Tuning a minibinder for ribonuclease P protein

The target is the ribonuclease P protein component from Planctomycetota.

Target sequence: MNSNRFPKSARLLKSDEFDRVFRRRCVVSDDLLVLHAERGLAEETRMGLVVSRKCGNAVVRNRWKRILREAFRLVRSELPQGLDLVIVPRRNGKPGAIPSLVAAQSSLSELVKRAAKKLASASK

Starting binder: DDSNSEFVRDIIAFIFELYIDAIDNPESRREFLRILDTMISEMKKRGDKRAEWVVKILEDLKKDVKKML

Here is the predicted structure of the unmutated complex.
């Protein structure tokens, strides 16, 4: 049941951590996700989720969380490291529509790379 | 205070999504600005430090979109 848990150190848990990422104002998006990024406090890239009631009922929201956590777990070693991320599902107009795991992996990988470039170009 | 953590987080995420839509869609910009004014007013009523920094973000987004009118 929980064989796919990823380490606590790879999660944003506290409101301060989410707020710090939002304050950076580094945001990228595609049809599936909105992704916020900031330089991280740890060596490993970490992620937090915001899955609001607009995504659906509790069942749909939990499925979104599960898919996004699994996608992150599968790609995290290949992502740019040292980032703190906040990931927000976009609605695609269909109630209960949840992306495939492959689509979520592809979206995450691409968005993180875009966000990392954006952060690097703002750095001086 | 438990009333703040997830609620404010959800509001910020929602506003950024609307902001992205307003950047992409000129027709929605004035409505976005009206929504933002309401949210700024609501956040100011809270009067805490977290609300203060959120208001700063919202006002910056407001300035960005106003320049596009």
């Amino acid at each position: 049941m929980n064989s796919n848990r990823f380490p606590k150190s790879a999660r944003l848990l506290k409101s301060d951590e989410f707020d710090r990422v939002f304050r950076r104002r580094c945001v990228v998006s595609d049809d599936l996700l909105v992704l916020h990024a900031e330089r991280g406090l740890a060596e490993e890239t970490r992620m937090g989720l915001v899955v609001s009631r607009k995504c659906g009922n509790a069942v749909v929201r939990n499925r979104w969380k599960r898919i996004l956590r699994e996608a992150f777990r599968l790609v995290r070693s290949e992502l740019p490291q040292g980032l703190d991320l906040v990931i927000v599902p976009r609605r695609n107009g269909k109630p209960g529509a949840i992306p495939s795991l492959v689509a979520a992996q592809s979206s995450l990988s691409e968005l993180v790379k875009r966000a990392a470039k954006k952060l690097a170009s703002a750095s001086k | 205070d438990d009333s703040n953590s997830e609620f404010v987080r959800d509001i910020i995420a929602f506003i950024f999504e609307l902001y992205i839509d307003a950047i992409d869609n000129p027709e929605s910009r004035r409505e976005f600005l009206r929504i933002l004014d309401t949210m700024i007013s609501e956040m100011k009523k809270r009067g805490d430090k977290r609300a203060e920094w959120v208001v700063k973000i919202l006002e910056d987004l407001k300035k960005d979109v106003k320049k596009m009118l």

All structures and binding changes here are computational predictions, not measurements.

Problem: What happens if we mutate the binder's serine 5 to proline, early in helix 1?

Solution: Predicted affinity holds steady. Either residue only grazes target Ser15, so little seems to be at stake. The starting binder remains the reference, the best design so far, on which each round builds.

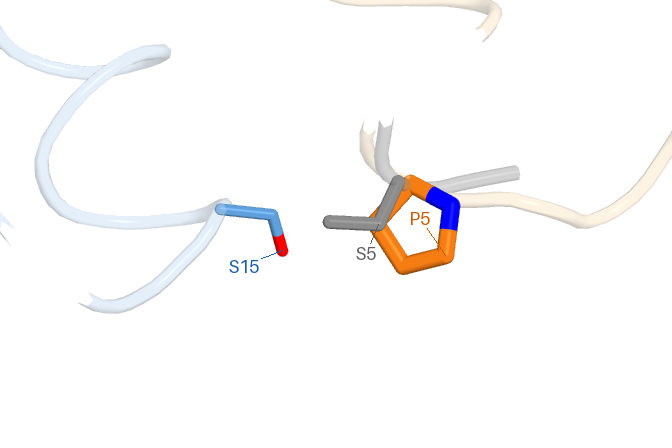
Serine 5 to proline beside target Ser15, with the old side chain in gray, the new one in orange and the target in blue. Throughout, dashed lines are the polar contacts of just the one model drawn; the discussion ignores those that don't recur across predictions.

Problem: What about phenylalanine 16 to aspartate in helix 1, with leucine 61 to alanine in helix 3?

Solution: Predicted affinity falls sharply. In the reference, binder Phe16 rests against target Arg25 and His36, while binder Leu61 brushes that arginine. The mutant cannot be placed reliably, so its contacts offer no explanation.

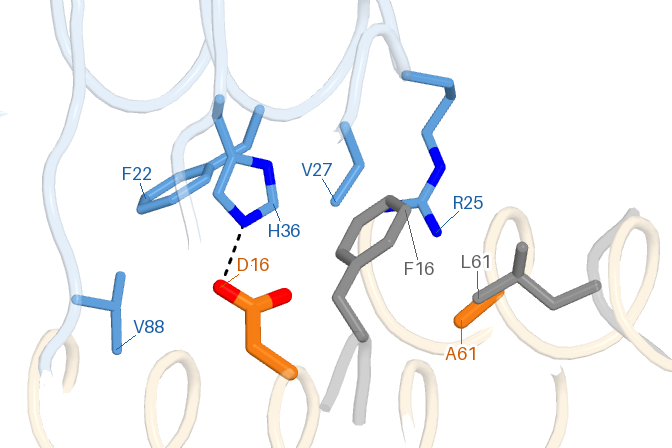
Phenylalanine 16 to aspartate and leucine 61 to alanine, near target Arg25 and His36.

Problem: How do arginine 9 to leucine and phenylalanine 16 to tyrosine in helix 1 combine with isoleucine 57 to aspartate in helix 3?

Solution: Predicted affinity falls. Binder Tyr16 adds a hydrogen bond to the backbone of target Phe22, and binder Asp57 forms a salt bridge with target Arg25. Binder Leu9 still meets target Phe18 and Phe22 but loses Val50. The new polar contacts may not repay the cost of shedding water.

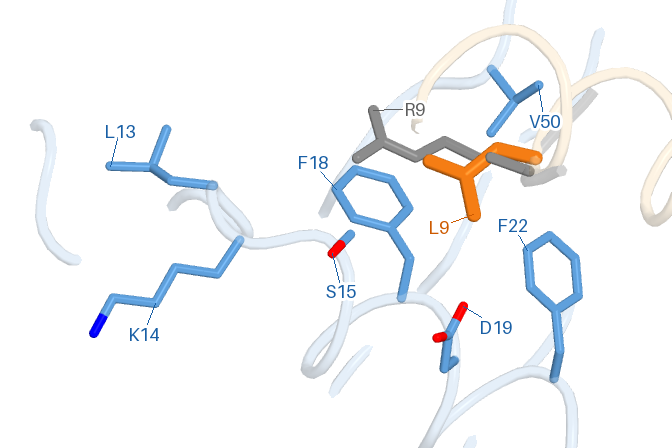
Arginine 9 to leucine, facing target Phe18, Phe22 and Val50.

Problem: What does tryptophan 53 to aspartate do in helix 3?

Solution: Predicted affinity is about unchanged. A ring lying against target Asp19 and Arg23 gives way to a negative charge close to that aspartate. Elsewhere, binder Asp21 loses its salt bridge to target Arg90, but new contacts may compensate, including a bridge from binder Glu17 to target Arg91. The mutation is not kept.

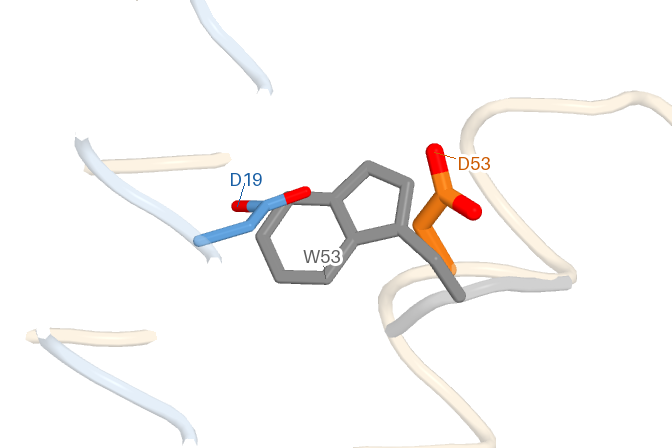
Tryptophan 53 to aspartate near target Asp19, with the old binder overlaid on the new pose.

Problem: What if we change arginine 9 to lysine and, in helix 3, arginine 50 to lysine?

Solution: The pair lowers predicted affinity. Binder Lys50 keeps the salt bridge to target Asp19 and adds a hydrogen bond to target Ser15, but binder Lys9 no longer touches target Phe22. Both charges are preserved, so arginine's broad, flat tip may matter at one or both positions.

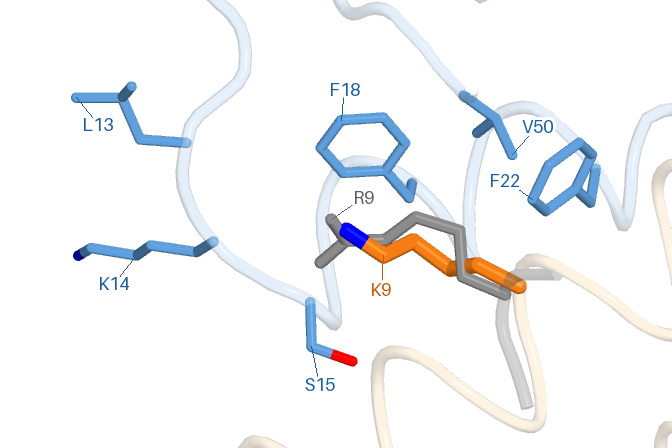
Arginine 9 to lysine, beside target Phe18, Phe22 and Val50.

Problem: How does aspartate 10 to glutamate fare in helix 1?

Solution: Predicted affinity rises. Binder Asp10 sits against target Ser52. Glutamate keeps that contact, adds target Val50 and forms a salt bridge with target Arg53, probably because its extra methylene brings the charge within reach. This design becomes the reference.

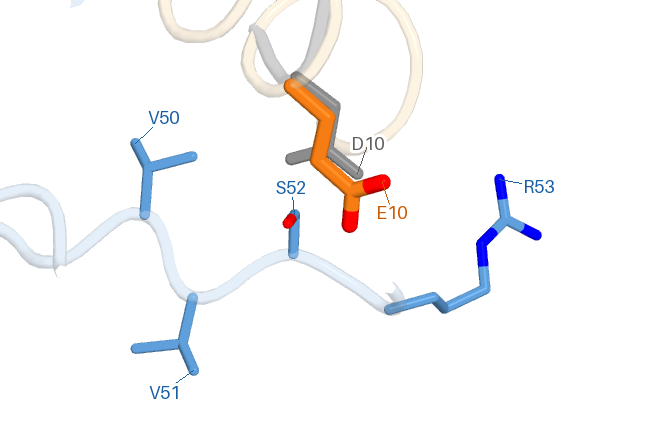
Aspartate 10 to glutamate, with target Val50, Ser52 and Arg53.

Problem: What follows from phenylalanine 16 to serine, arginine 50 to tyrosine and tryptophan 53 to aspartate?

Solution: There is a large fall in predicted affinity. Binder Ser16 hydrogen-bonds to target His36, but neither new residue in helix 3 stays in touch with the target. Binder Glu10 also loses its bridge to target Arg53. The damage appears spread across both helices.

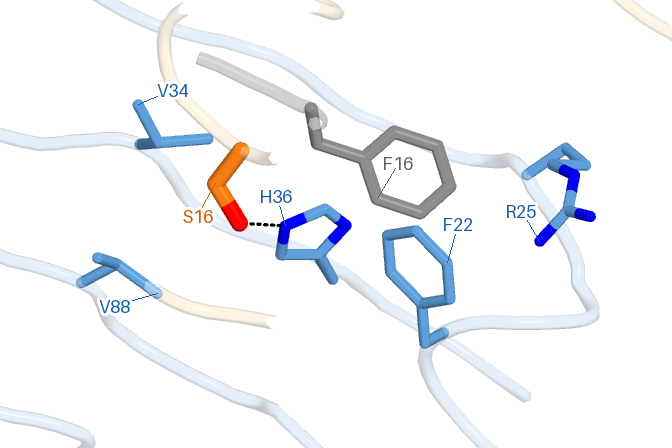
Phenylalanine 16 to serine, near target Phe22, Arg25 and His36.

Problem: Suppose we combine phenylalanine 16 to tyrosine, leucine 18 to phenylalanine and isoleucine 57 to lysine?

Solution: Predicted affinity drops. Binder Tyr16 hydrogen-bonds to target Arg25 and the backbone of target Phe22, while position 18, in binder helix 1, still makes no lasting contact. Binder Lys57 pairs with target Asp19 as binder Arg50 lets go of it, and binder Asp21 loses target Arg90. The new salt bridge seems merely to replace an old one.

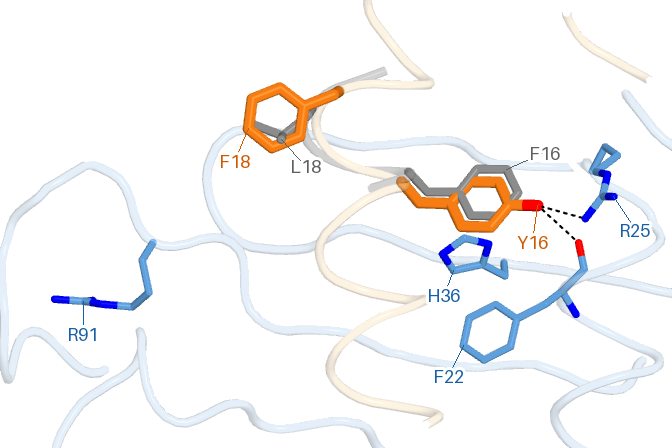
Phenylalanine 16 to tyrosine and leucine 18 to phenylalanine, with target Phe22, Arg25, His36 and Arg91.

Problem: What comes of phenylalanine 14 to aspartate in helix 1, plus tryptophan 53 to phenylalanine and aspartate 60 to alanine in helix 3?

Solution: This round raises predicted affinity. Binder position 14 trades contact with target Arg91 for a salt bridge to target Lys54, plausibly a better match for this positive patch. Binder Phe53 retains target Asp19 and Arg23 but not Phe22, and binder Ala60 touches target Arg25 without the former salt bridge. No mutation can be credited alone, and all three enter the reference.

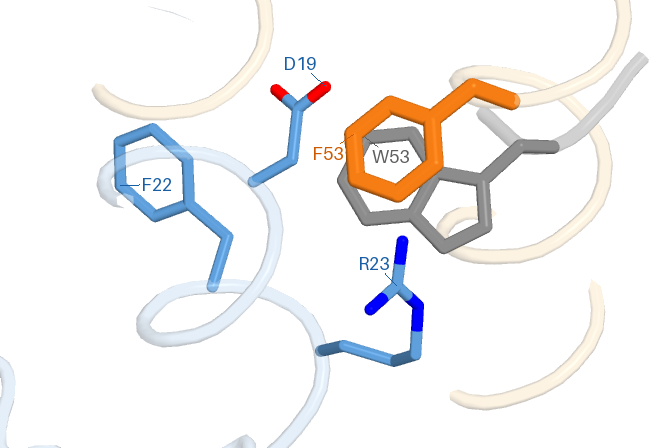
Tryptophan 53 to phenylalanine, beside target Asp19, Phe22 and Arg23.

Problem: What is the effect of phenylalanine 53 to tyrosine?

Solution: Predicted affinity falls. The ring stays against target Arg23 but leaves target Asp19. The added hydroxyl may shift it, although aspartate's harmlessness here in the starting binder suggests that lost contact is not the whole explanation.

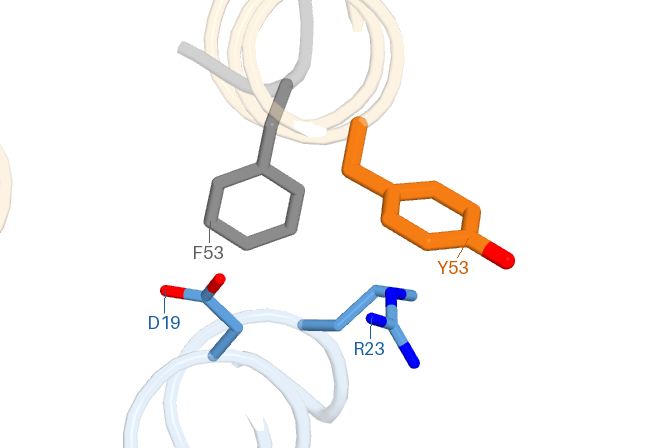
Phenylalanine 53 to tyrosine, with target Asp19 and Arg23.

Problem: How about aspartate 1 to serine at the binder's unstructured tip, with aspartate 14 to asparagine and phenylalanine 16 to leucine?

Solution: Predicted affinity falls steeply. Binder position 1 makes no lasting contact either way. Neutral Asn14 gives up the binder's bridge to target Lys54, and binder Leu16 keeps target Phe22 and His36 but loses Arg25 and Val27. Lost charge and reduced coverage could both contribute.

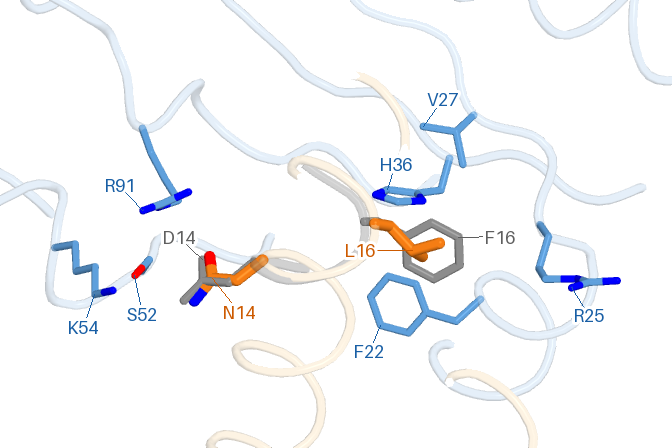
Phenylalanine 16 to leucine and aspartate 14 to asparagine, near target Phe22, His36 and Lys54.

Problem: What do serine 5 to proline and isoleucine 20 to valine do together in helix 1?

Solution: Predicted affinity hardly moves. The shorter binder Val20 keeps target Val27 but loses Val34. Meanwhile binder Pro5 settles against target Ser15 and binder Tyr19 reaches target Val27, perhaps balancing the loss. The reference stands.

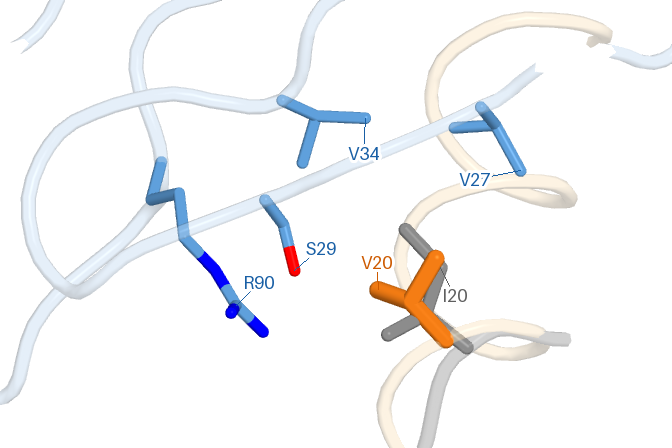
Isoleucine 20 to valine, facing target Val27 and Val34.

Problem: What if we pair isoleucine 12 to valine in helix 1 with lysine 56 to glutamate in helix 3?

Solution: The result is a rise in predicted affinity. Binder Val12 preserves the contact with target Phe22. Where binder Lys56 has no regular partner, glutamate lies along target Arg23 and forms a salt bridge, and binder Ile57 now touches that arginine too. The charge reversal is the likelier cause, though it is not tested alone. Both mutations join the reference.

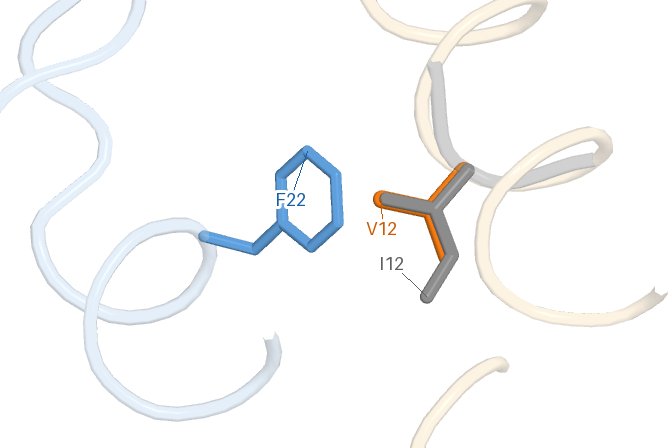
Isoleucine 12 to valine, beside target Phe22.

Problem: How does the binder respond to phenylalanine 16 to glycine, neighboring glutamate 17 to arginine, and glutamate 56 to leucine?

Solution: Predicted affinity plunges. No trustworthy bound structure emerges, so the reasons are conjecture. The mutations remove a central ring and the acids that pair with target Arg90 and Arg23. Glycine may also loosen the helix, and the new arginine may repel the target's own.

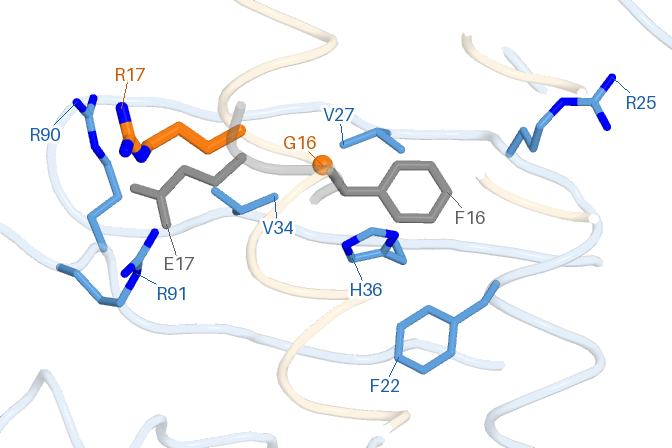
Glutamate 17 to arginine and phenylalanine 16 to glycine, with target His36, Arg90 and Arg91.

Problem: What about arginine 9 to aspartate, glutamate 10 to aspartate and phenylalanine 53 to leucine?

Solution: Together they send predicted affinity far down. Binder Asp9 keeps its hydrophobic neighbors but puts a negative charge near target Asp19. Binder Asp10 loses the bridge to target Arg53, and binder Leu53 loses target Phe22 and Arg23. The earlier single mutation at position 10 suggests that the shorter acid accounts for part of the fall.

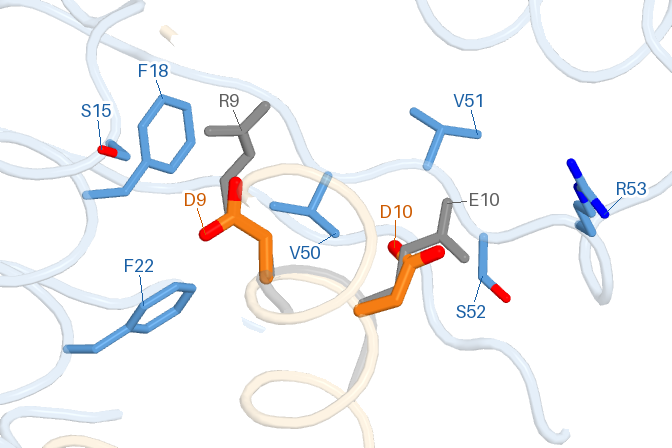
Arginine 9 to aspartate and glutamate 10 to aspartate, near target Phe18, Phe22, Val50 and Arg53.

Problem: What does phenylalanine 16 to glutamine do by itself?

Solution: Predicted affinity goes down. Glutamine still touches target Val27 and His36 but misses Phe22 and Arg25. Binder Ile20 and Ile57 also lose target Val27 and Phe22, respectively. A flat, nonpolar ring seems to fit this site better than a flexible, polar chain.

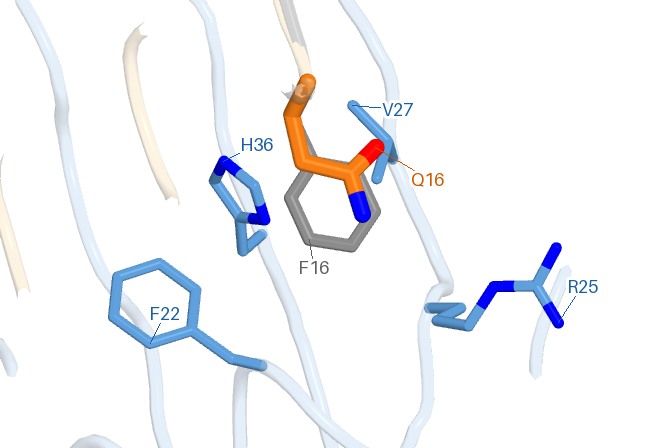
Phenylalanine 16 to glutamine, among target Phe22, Arg25, Val27 and His36.

Problem: What results from phenylalanine 16 to leucine, arginine 50 to tryptophan and phenylalanine 53 to tryptophan?

Solution: Predicted affinity falls a long way. Binder Leu16 again loses target Arg25 and Val27, and binder Trp50 forfeits the salt bridge to target Asp19. Binder Trp53 keeps the same partners as phenylalanine, so the contacts point toward the other two mutations without separating them.

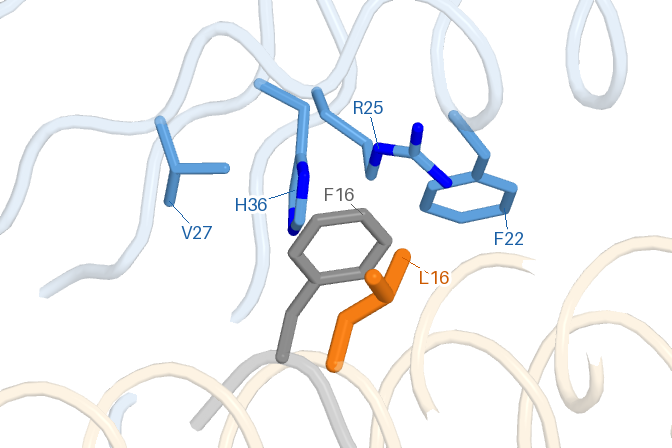
Phenylalanine 16 to leucine, with target Phe22, Arg25, Val27 and His36.

The best design overall carries aspartate 10 to glutamate, isoleucine 12 to valine, phenylalanine 14 to aspartate, tryptophan 53 to phenylalanine, lysine 56 to glutamate and aspartate 60 to alanine. Its predicted affinity is far above the starting binder's, and its interface is modelled with confidence.

Final binder: DDSNSEFVREIVADIFELYIDAIDNPESRREFLRILDTMISEMKKRGDKRAEFVVEILEALKKDVKKML

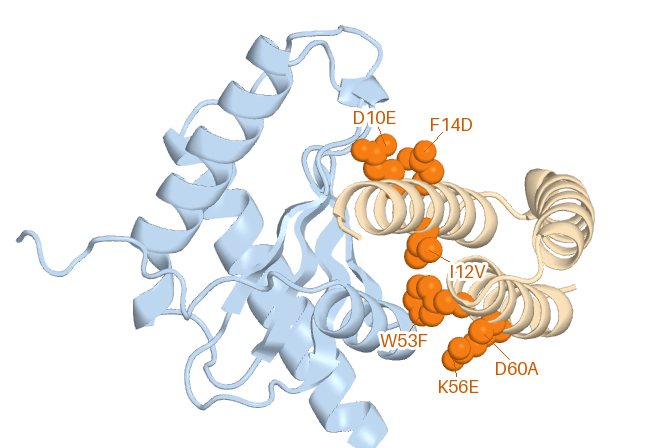
The final complex, with the target in pale blue, the binder in pale orange and the mutated side chains as orange spheres.

So what does this target want? The predictions favor a nonpolar center on helix 1, built around binder Phe16 against target Phe22, Arg25, Val27 and His36. Every design that replaces this ring fares worse, even with tyrosine, though only glutamine is tested alone. Around it, binder Val12, Ala13 and Ile20 cover the target's Phe22 and nearby valines, while binder Arg9 spans target Phe18, Phe22 and Val50.

At the edges, the predictions favor acids that can reach the target's positive charges. Binder Glu10 pairs with target Arg53, the best isolated gain. Binder Asp14 pairs with target Lys54, binder Glu17 and Asp21 with target Arg90, binder Glu56 with target Arg23, and binder Asp64 with target Arg25. The negative target Asp19 is matched by binder Arg50. Nearby, at binder position 53, phenylalanine is preferred to tyrosine, although the starting design manages without a ring.

The predictions argue against shrinking binder Phe16 or making it polar, shortening binder Glu10, and combinations that replace binder Arg9 or Arg50 or strip away paired acids. They also caution against adding a hydrogen bond or salt bridge at the expense of existing contacts.